Researcher: The binder covers a largely helical, arginine-rich surface on a chromate resistance protein from a Gemmatimonadales bacterium.

The target sequence, possibly a single domain, is: MPGPIWCVLSYRLPREPTRLRLAVWRRLKRLGAVVLHDAVWLLPADGATREAFEWLAEEIEQQGGTAFIWEGPSLDSSQAQTIVRRFRADADVRYATIANSALELCRVAARVRRVSDAQLQQIRRRLVGLERALRLERRCDYFRAQGRAGAERALREALADLDERIAITARPASSVNRSGRQRAVGH

The starting minibinder is: MDYFERLKEEIPGATDEQIREVLEAFRTLLNQDGIESEEDAEKLFQEIVEELKENGFDEFFDEL

Predicted structure:
């Protein structure tokens, strides 16, 4: 089976300002691109990744740099597999970060003896933020990294556990006695 | 003191994950410039720190 078709970005930026080089680095990382070495970066080629590199190349040139884009397969299938493993490894680092952050937030909620409902809601908002991060990572997980399922499970379980804690905390003992008229309704 | 701890001191509001992201950027730029001397690495490190302070730490980061 032929290996992936790669979209390759090769660029040079002025040494200064460092701000521009950082911005380009961040854009490439957000795309899930892998650096081969120096300033040569790869994505698997599709309509969206080609467009992303074309846009970035144009921006680099507007800022005084130079950029080239190529598309094609690696001639060596073992090199292609090495690159695929790097994509998966990079994604797995980000999945592990998401999973560990979710678990730590739940540990914080469990560890604090007098966690208020407001504190639990704050922790929940952080977990919802991790859900968004996971969705973004899945869009850049081009080769189905192994850590995806574990991160999904960890986050799902953390949210379920926290929602249970919120329900217990929000269920005041007085809710049954709120109006002083607690009666079973036979209808 | 290693670069991780130095960044914690320079950007006291940053999370450990944000610091690791800055360090990844630093390593990438070191490699792009072919920097191998400690003196030139220190210069690049200080340039990155100054950019984060000047242009807003929050604008550099897009996550947790």

How do they meet?

Modeller: The binder's second, third and fourth helices gather around the target helix bearing Arg21, Leu22, Trp25 and Arg26. All structures and binding effects here are computed, not measured. Each round alters the incumbent, the best binder so far.

Researcher: What happens with lysine in place of Glu21 and proline in place of Glu51?

Modeller: Computed binding goes down sharply. Lysine only grazes the target's Trp25, proline abandons its Thr18 and Arg19, and the pose shifts. Proline may disrupt the third helix, though either substitution could be responsible.

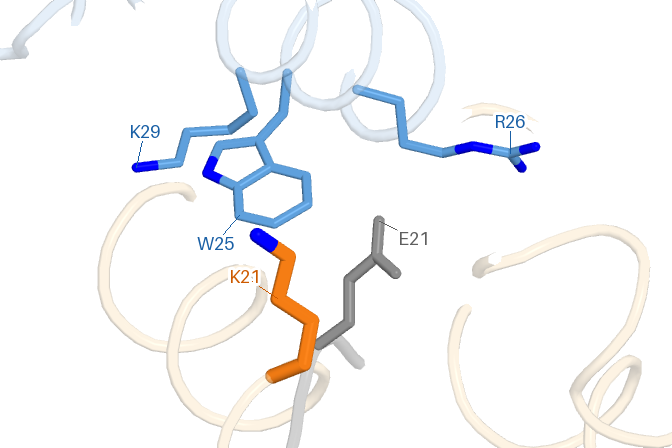
Lysine in place of Glu21 near target Trp25, Arg26 and Lys29, with the old side chain gray, the new orange and the target blue. Only one of the repeated predictions is pictured each time, with dashes for its possible hydrogen bonds; the description keeps to bonds found in a majority of the models.

Researcher: And asparagine in place of Ala25, with aspartate in place of Phe60?

Modeller: That is expected to hurt badly, and no reliable pose emerges. Ala25 meets the target's Trp25, while Phe60 covers its Leu22, Trp25 and Arg26. Polar replacements probably suit this greasy patch poorly.

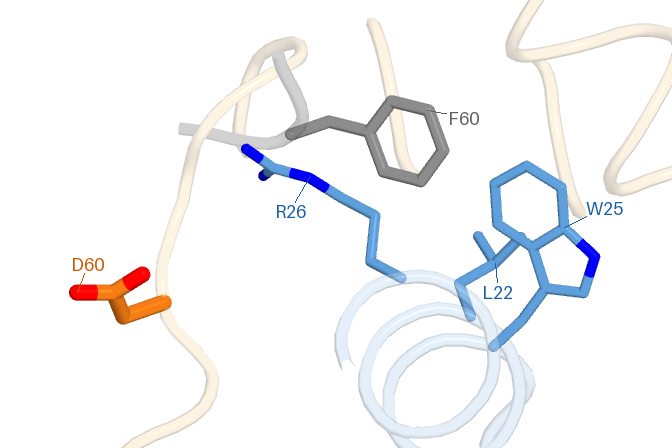
Aspartate in place of Phe60, overlaid on the earlier pose, with target Leu22, Trp25 and Arg26.

Researcher: Serine in place of Glu50 and asparagine in place of Asp62?

Modeller: The prediction comes out about level, so the incumbent stays. Position 50 has no lasting contact either way. Position 62 gives up its salt bridge to the target's Arg26, which appears dispensable.

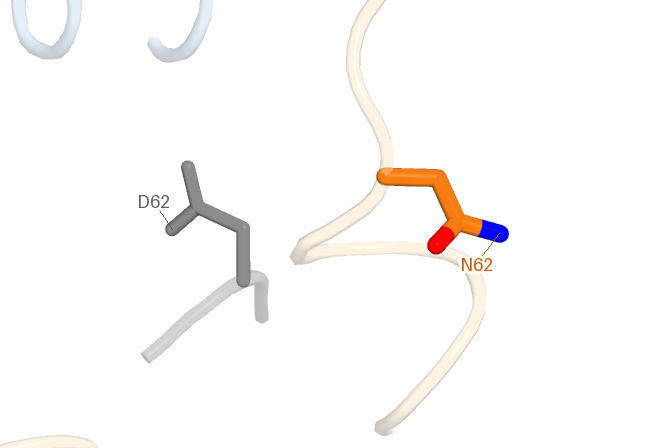
Asparagine in place of Asp62, with no target residue close enough to draw.

Researcher: What about tryptophan in place of Asn31 and aspartate in place of Glu59?

Modeller: The pair is inferior by the score. Tryptophan rests more fully against the target's Asp38, and position 59 gains a backbone hydrogen bond to its Arg26. Those gains leave the decline unexplained.

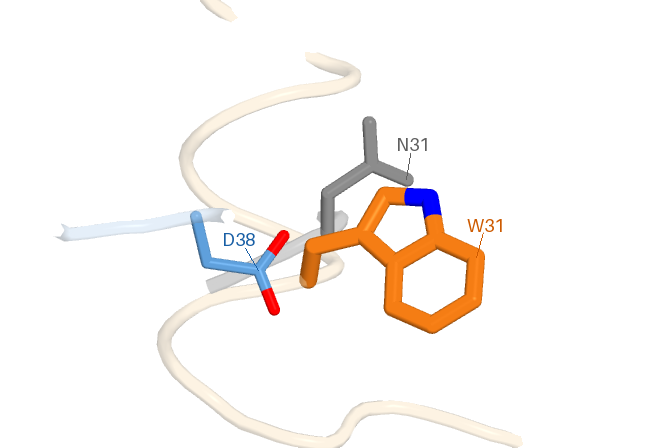
Tryptophan in place of Asn31, beside target Asp38.

Researcher: Threonine in place of Ser37, plus phenylalanine in place of Leu44?

Modeller: This is less likely to bind, by the model. Position 37 stays off the target. Phenylalanine reaches the target's Thr18 and Arg21, but binder Thr28 loses its hydrogen bond to Trp25, so the added bulk may disturb the fit.

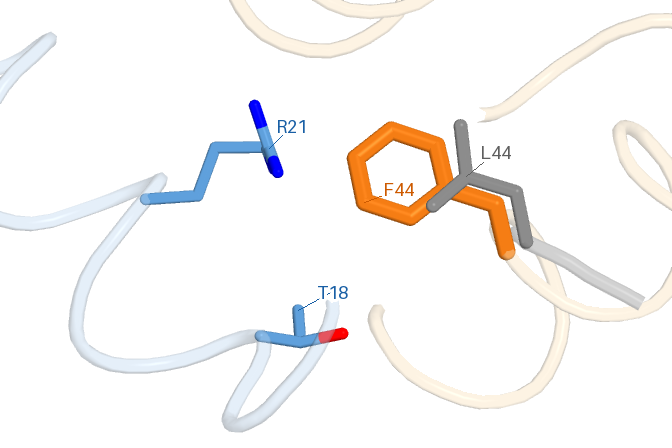
Phenylalanine in place of Leu44, with target Thr18 and Arg21.

Researcher: Alanine in place of Glu47 and proline in place of Glu59?

Modeller: They come out behind in the prediction. Alanine removes a likely repulsion from the target's Glu16, but also a hydrogen bond to its Thr18. Proline's backbone bonds to target Arg30, and the pose shifts, pulling binder Glu21 and Glu24 off Trp25.

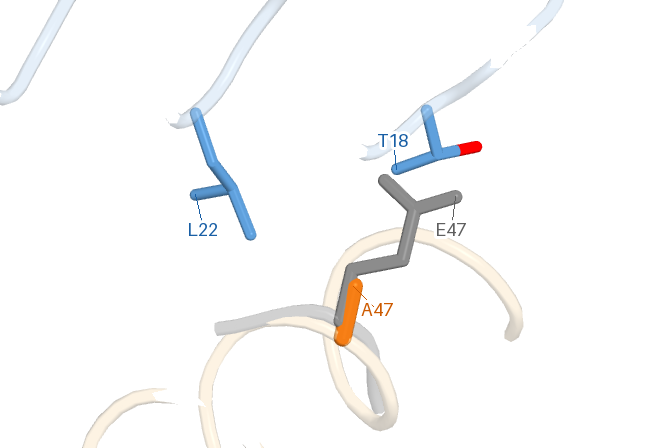
Alanine in place of Glu47, with target Thr18 and Leu22.

Researcher: How about serine in place of Ala25 and aspartate in place of Asn55?

Modeller: Computed binding goes down. Serine still meets the target's Trp25, while position 55 loses a faint contact with its Arg19. As with asparagine earlier, polarity at binder position 25 may be unwelcome, though neither case isolates it.

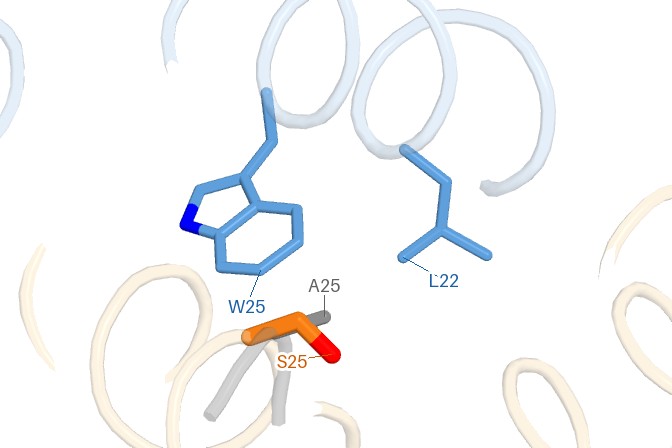
Serine in place of Ala25, with target Leu22 and Trp25.

Researcher: Isoleucine in place of Glu21 and tryptophan in place of Phe60?

Modeller: This comes out ahead in the prediction and becomes the incumbent. Both new side chains lie against the target's Trp25, and tryptophan also covers its Arg26, though the old Leu22 contact and backbone bond lapse. More nonpolar surface around Trp25 plausibly helps, but the credit is shared.

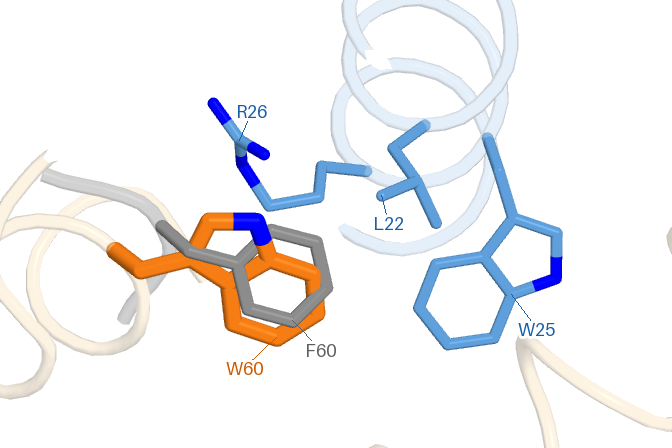
Tryptophan in place of Phe60, with target Leu22, Trp25 and Arg26.

Researcher: Serine in place of Asp33, with glutamate in place of Asp62?

Modeller: Computed binding is essentially unchanged, and neither is kept. Serine trades salt bridges with the target's Arg15 and Arg21 for a hydrogen bond to Arg21, suggesting that charge is optional here. Position 62 remains marginal.

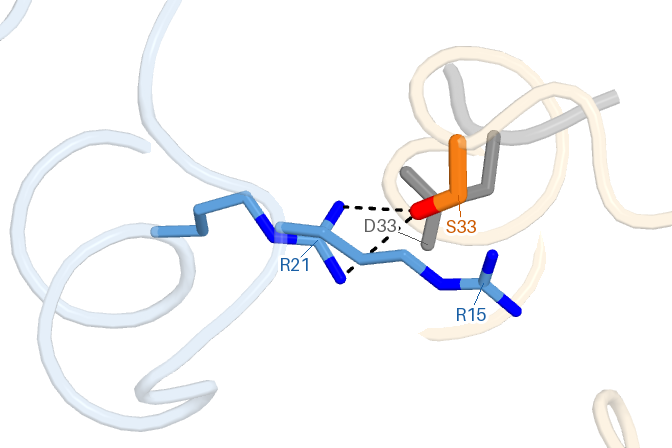
Serine in place of Asp33, with target Arg15 and Arg21.

Researcher: Arginine in place of Gln32 and aspartate in place of Glu63?

Modeller: The result is far inferior by the score. Glutamine hydrogen-bonds to the target's Tyr11 and Asp38 backbone. Arginine bonds to the Tyr11 backbone instead and lies against Arg12, where like charges may repel. Position 63 also loses a salt bridge to target Arg26.

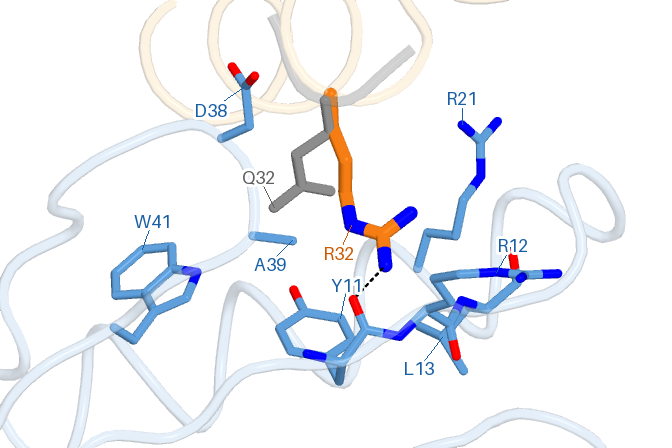
Arginine in place of Gln32, with target residues including Tyr11, Arg12, Asp38 and Ala39.

Researcher: Methionine in place of Asp33 and lysine in place of Glu47?

Modeller: The pair is expected to help, and joins Ile21 and Trp60 in the incumbent. Methionine lies along the target's Arg15 and Arg21, probably exploiting their nonpolar stems. Lysine gives up glutamate's polar bonds but still touches target Thr18, and removes the like-charge pairing with Glu16. Binder Leu29 also reaches Trp25, Gln32 bonds to Arg21, and Trp60 bonds to the Leu22 backbone.

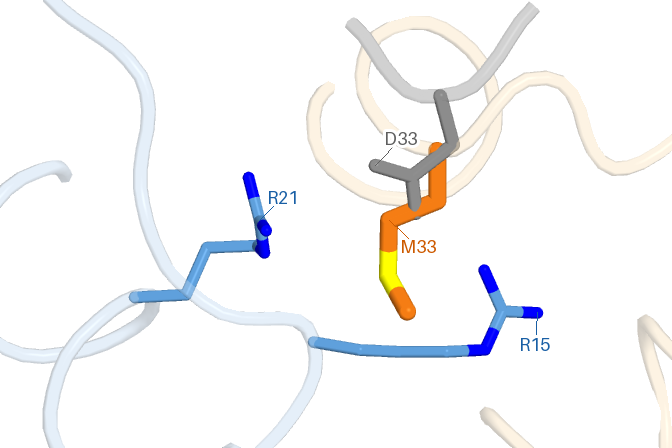
Methionine in place of Asp33, with target Arg15 and Arg21.

Researcher: Then aspartate in place of Met33, with glutamine in place of Glu63?

Modeller: Computed binding goes down. Aspartate restores a salt bridge to the target's Arg21, and glutamine bonds to its Arg26, but the contacts just gained by binder Leu29, Gln32 and Trp60 disappear.

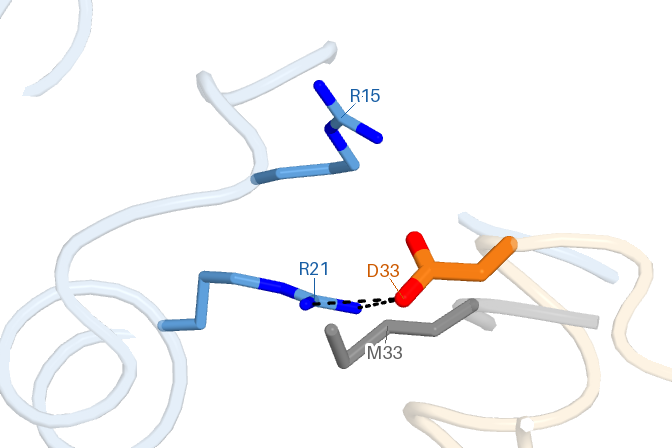
Aspartate in place of Met33, with target Arg15 and Arg21.

Researcher: And aspartate in place of both Glu17 and Met33?

Modeller: That is expected to hurt. The shorter Asp17 hardly reaches the target's Thr97. Asp33 pairs with its Arg15 and Arg21, yet binder Leu29 and Gln32 again lose their new contacts. This suggests methionine supports its neighbours, although it never changes alone.

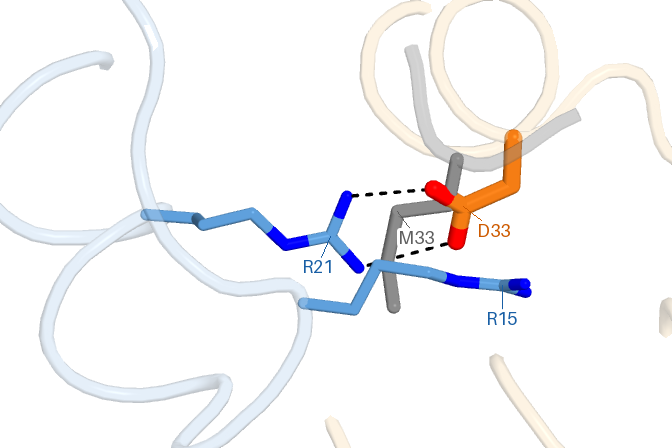
Aspartate in place of Met33, near target Arg15 and Arg21.

Researcher: Isoleucine in place of Glu17 and tyrosine in place of Glu63?

Modeller: By the model, this is less likely to bind. Isoleucine keeps contact with the target's Thr97, and tyrosine, like glutamate, merely brushes its Arg30. The cost may lie nearby: binder Trp60 loses its bond to Leu22, and Phe61 leaves Arg26.

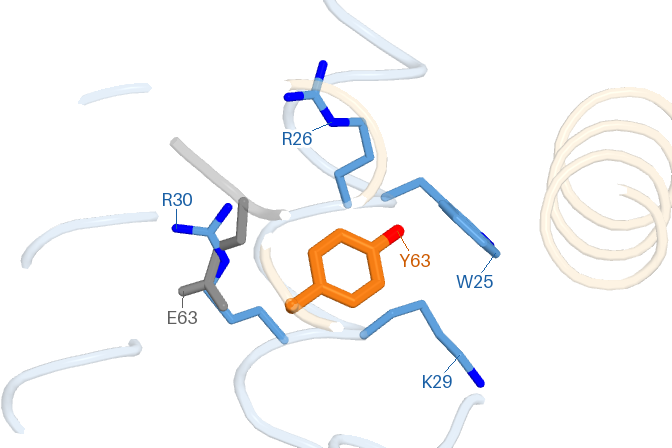
Tyrosine in place of Glu63, with target Trp25, Arg26, Lys29 and Arg30.

Researcher: Threonine in place of Ile35 and tryptophan in place of Phe61?

Modeller: The design falls behind in the prediction. Threonine loses a slight contact with the target's Arg15. Tryptophan spreads beyond Arg26 onto target Trp25, Lys29 and Arg30, but seems to displace binder Trp60, which loses Trp25 and its Leu22 bond.

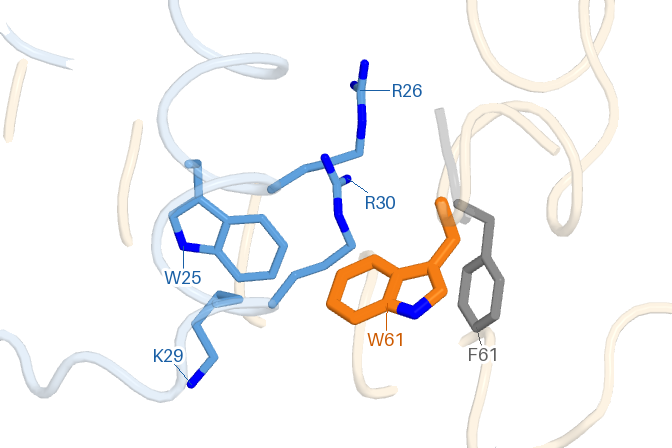
Tryptophan in place of Phe61, with target Trp25, Arg26, Lys29 and Arg30.

Researcher: Methionine in place of Phe61 and aspartate in place of Glu63?

Modeller: These are inferior by the score. Methionine still touches the target's Arg26, and the backbone bond to it passes to positions 60 and 63. Binder Trp60 suffers the same losses, so phenylalanine may help position it.

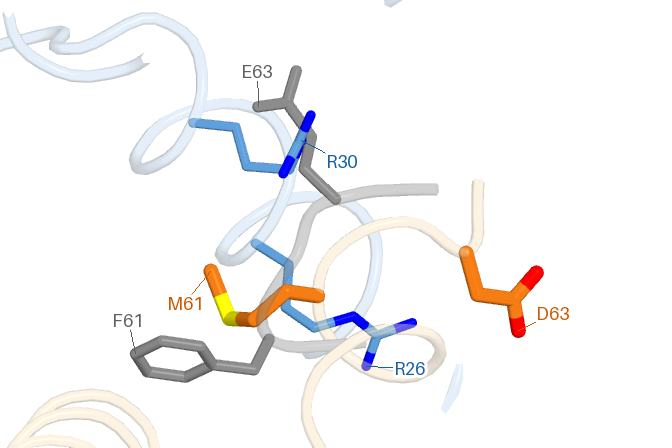
Methionine in place of Phe61 and aspartate in place of Glu63, with target Arg26 and Arg30.

Researcher: Tyrosine in place of Phe61, with aspartate in place of Glu63?

Modeller: Computed binding goes down. Tyrosine moves from the target's Arg26 to its Lys29 and Arg30, while aspartate only skims Gly129 and Leu130. Binder Glu59 gains a salt bridge to Arg26, but Trp60 again loses its Leu22 bond.

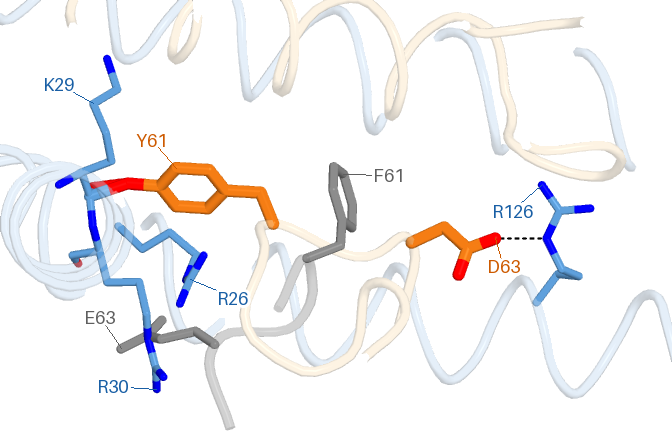
Tyrosine in place of Phe61 and aspartate in place of Glu63, with target Arg26, Lys29, Arg30 and Arg126.

Researcher: Which design is best overall?

Modeller: The incumbent with Ile21, Met33, Lys47 and Trp60. It is far ahead of the start in predicted binding, with a confidently modelled interface.

Its sequence is: MDYFERLKEEIPGATDEQIRIVLEAFRTLLNQMGIESEEDAEKLFQKIVEELKENGFDEWFDEL

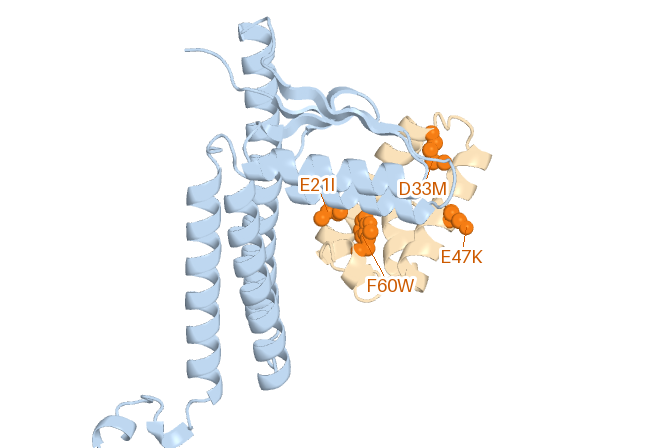
The final complex, with the target pale blue, the binder pale orange and substituted side chains as orange spheres.

Researcher: What does this target want from a binder?

Modeller: The predictions favor largely nonpolar cover around the target's Leu22 and Trp25, from binder Ile21, a small Ala25, Leu29, Ile48 and Trp60, with Phe61 against Arg26. They favor hydrogen bonds from binder Thr28 to Trp25, Gln32 to Tyr11 and Arg21, and Trp60 to the Leu22 backbone. Methionine at 33 together with lysine at 47 is preferred to the original acids, so this arginine-rich surface does not simply reward negative charge.

They disfavor polar residues at binder position 25, aspartate at 60, arginine at 32, proline at 51 or 59, and replacements for Phe61 that unsettle Trp60. Because substitutions come in pairs, each individual preference remains an inference.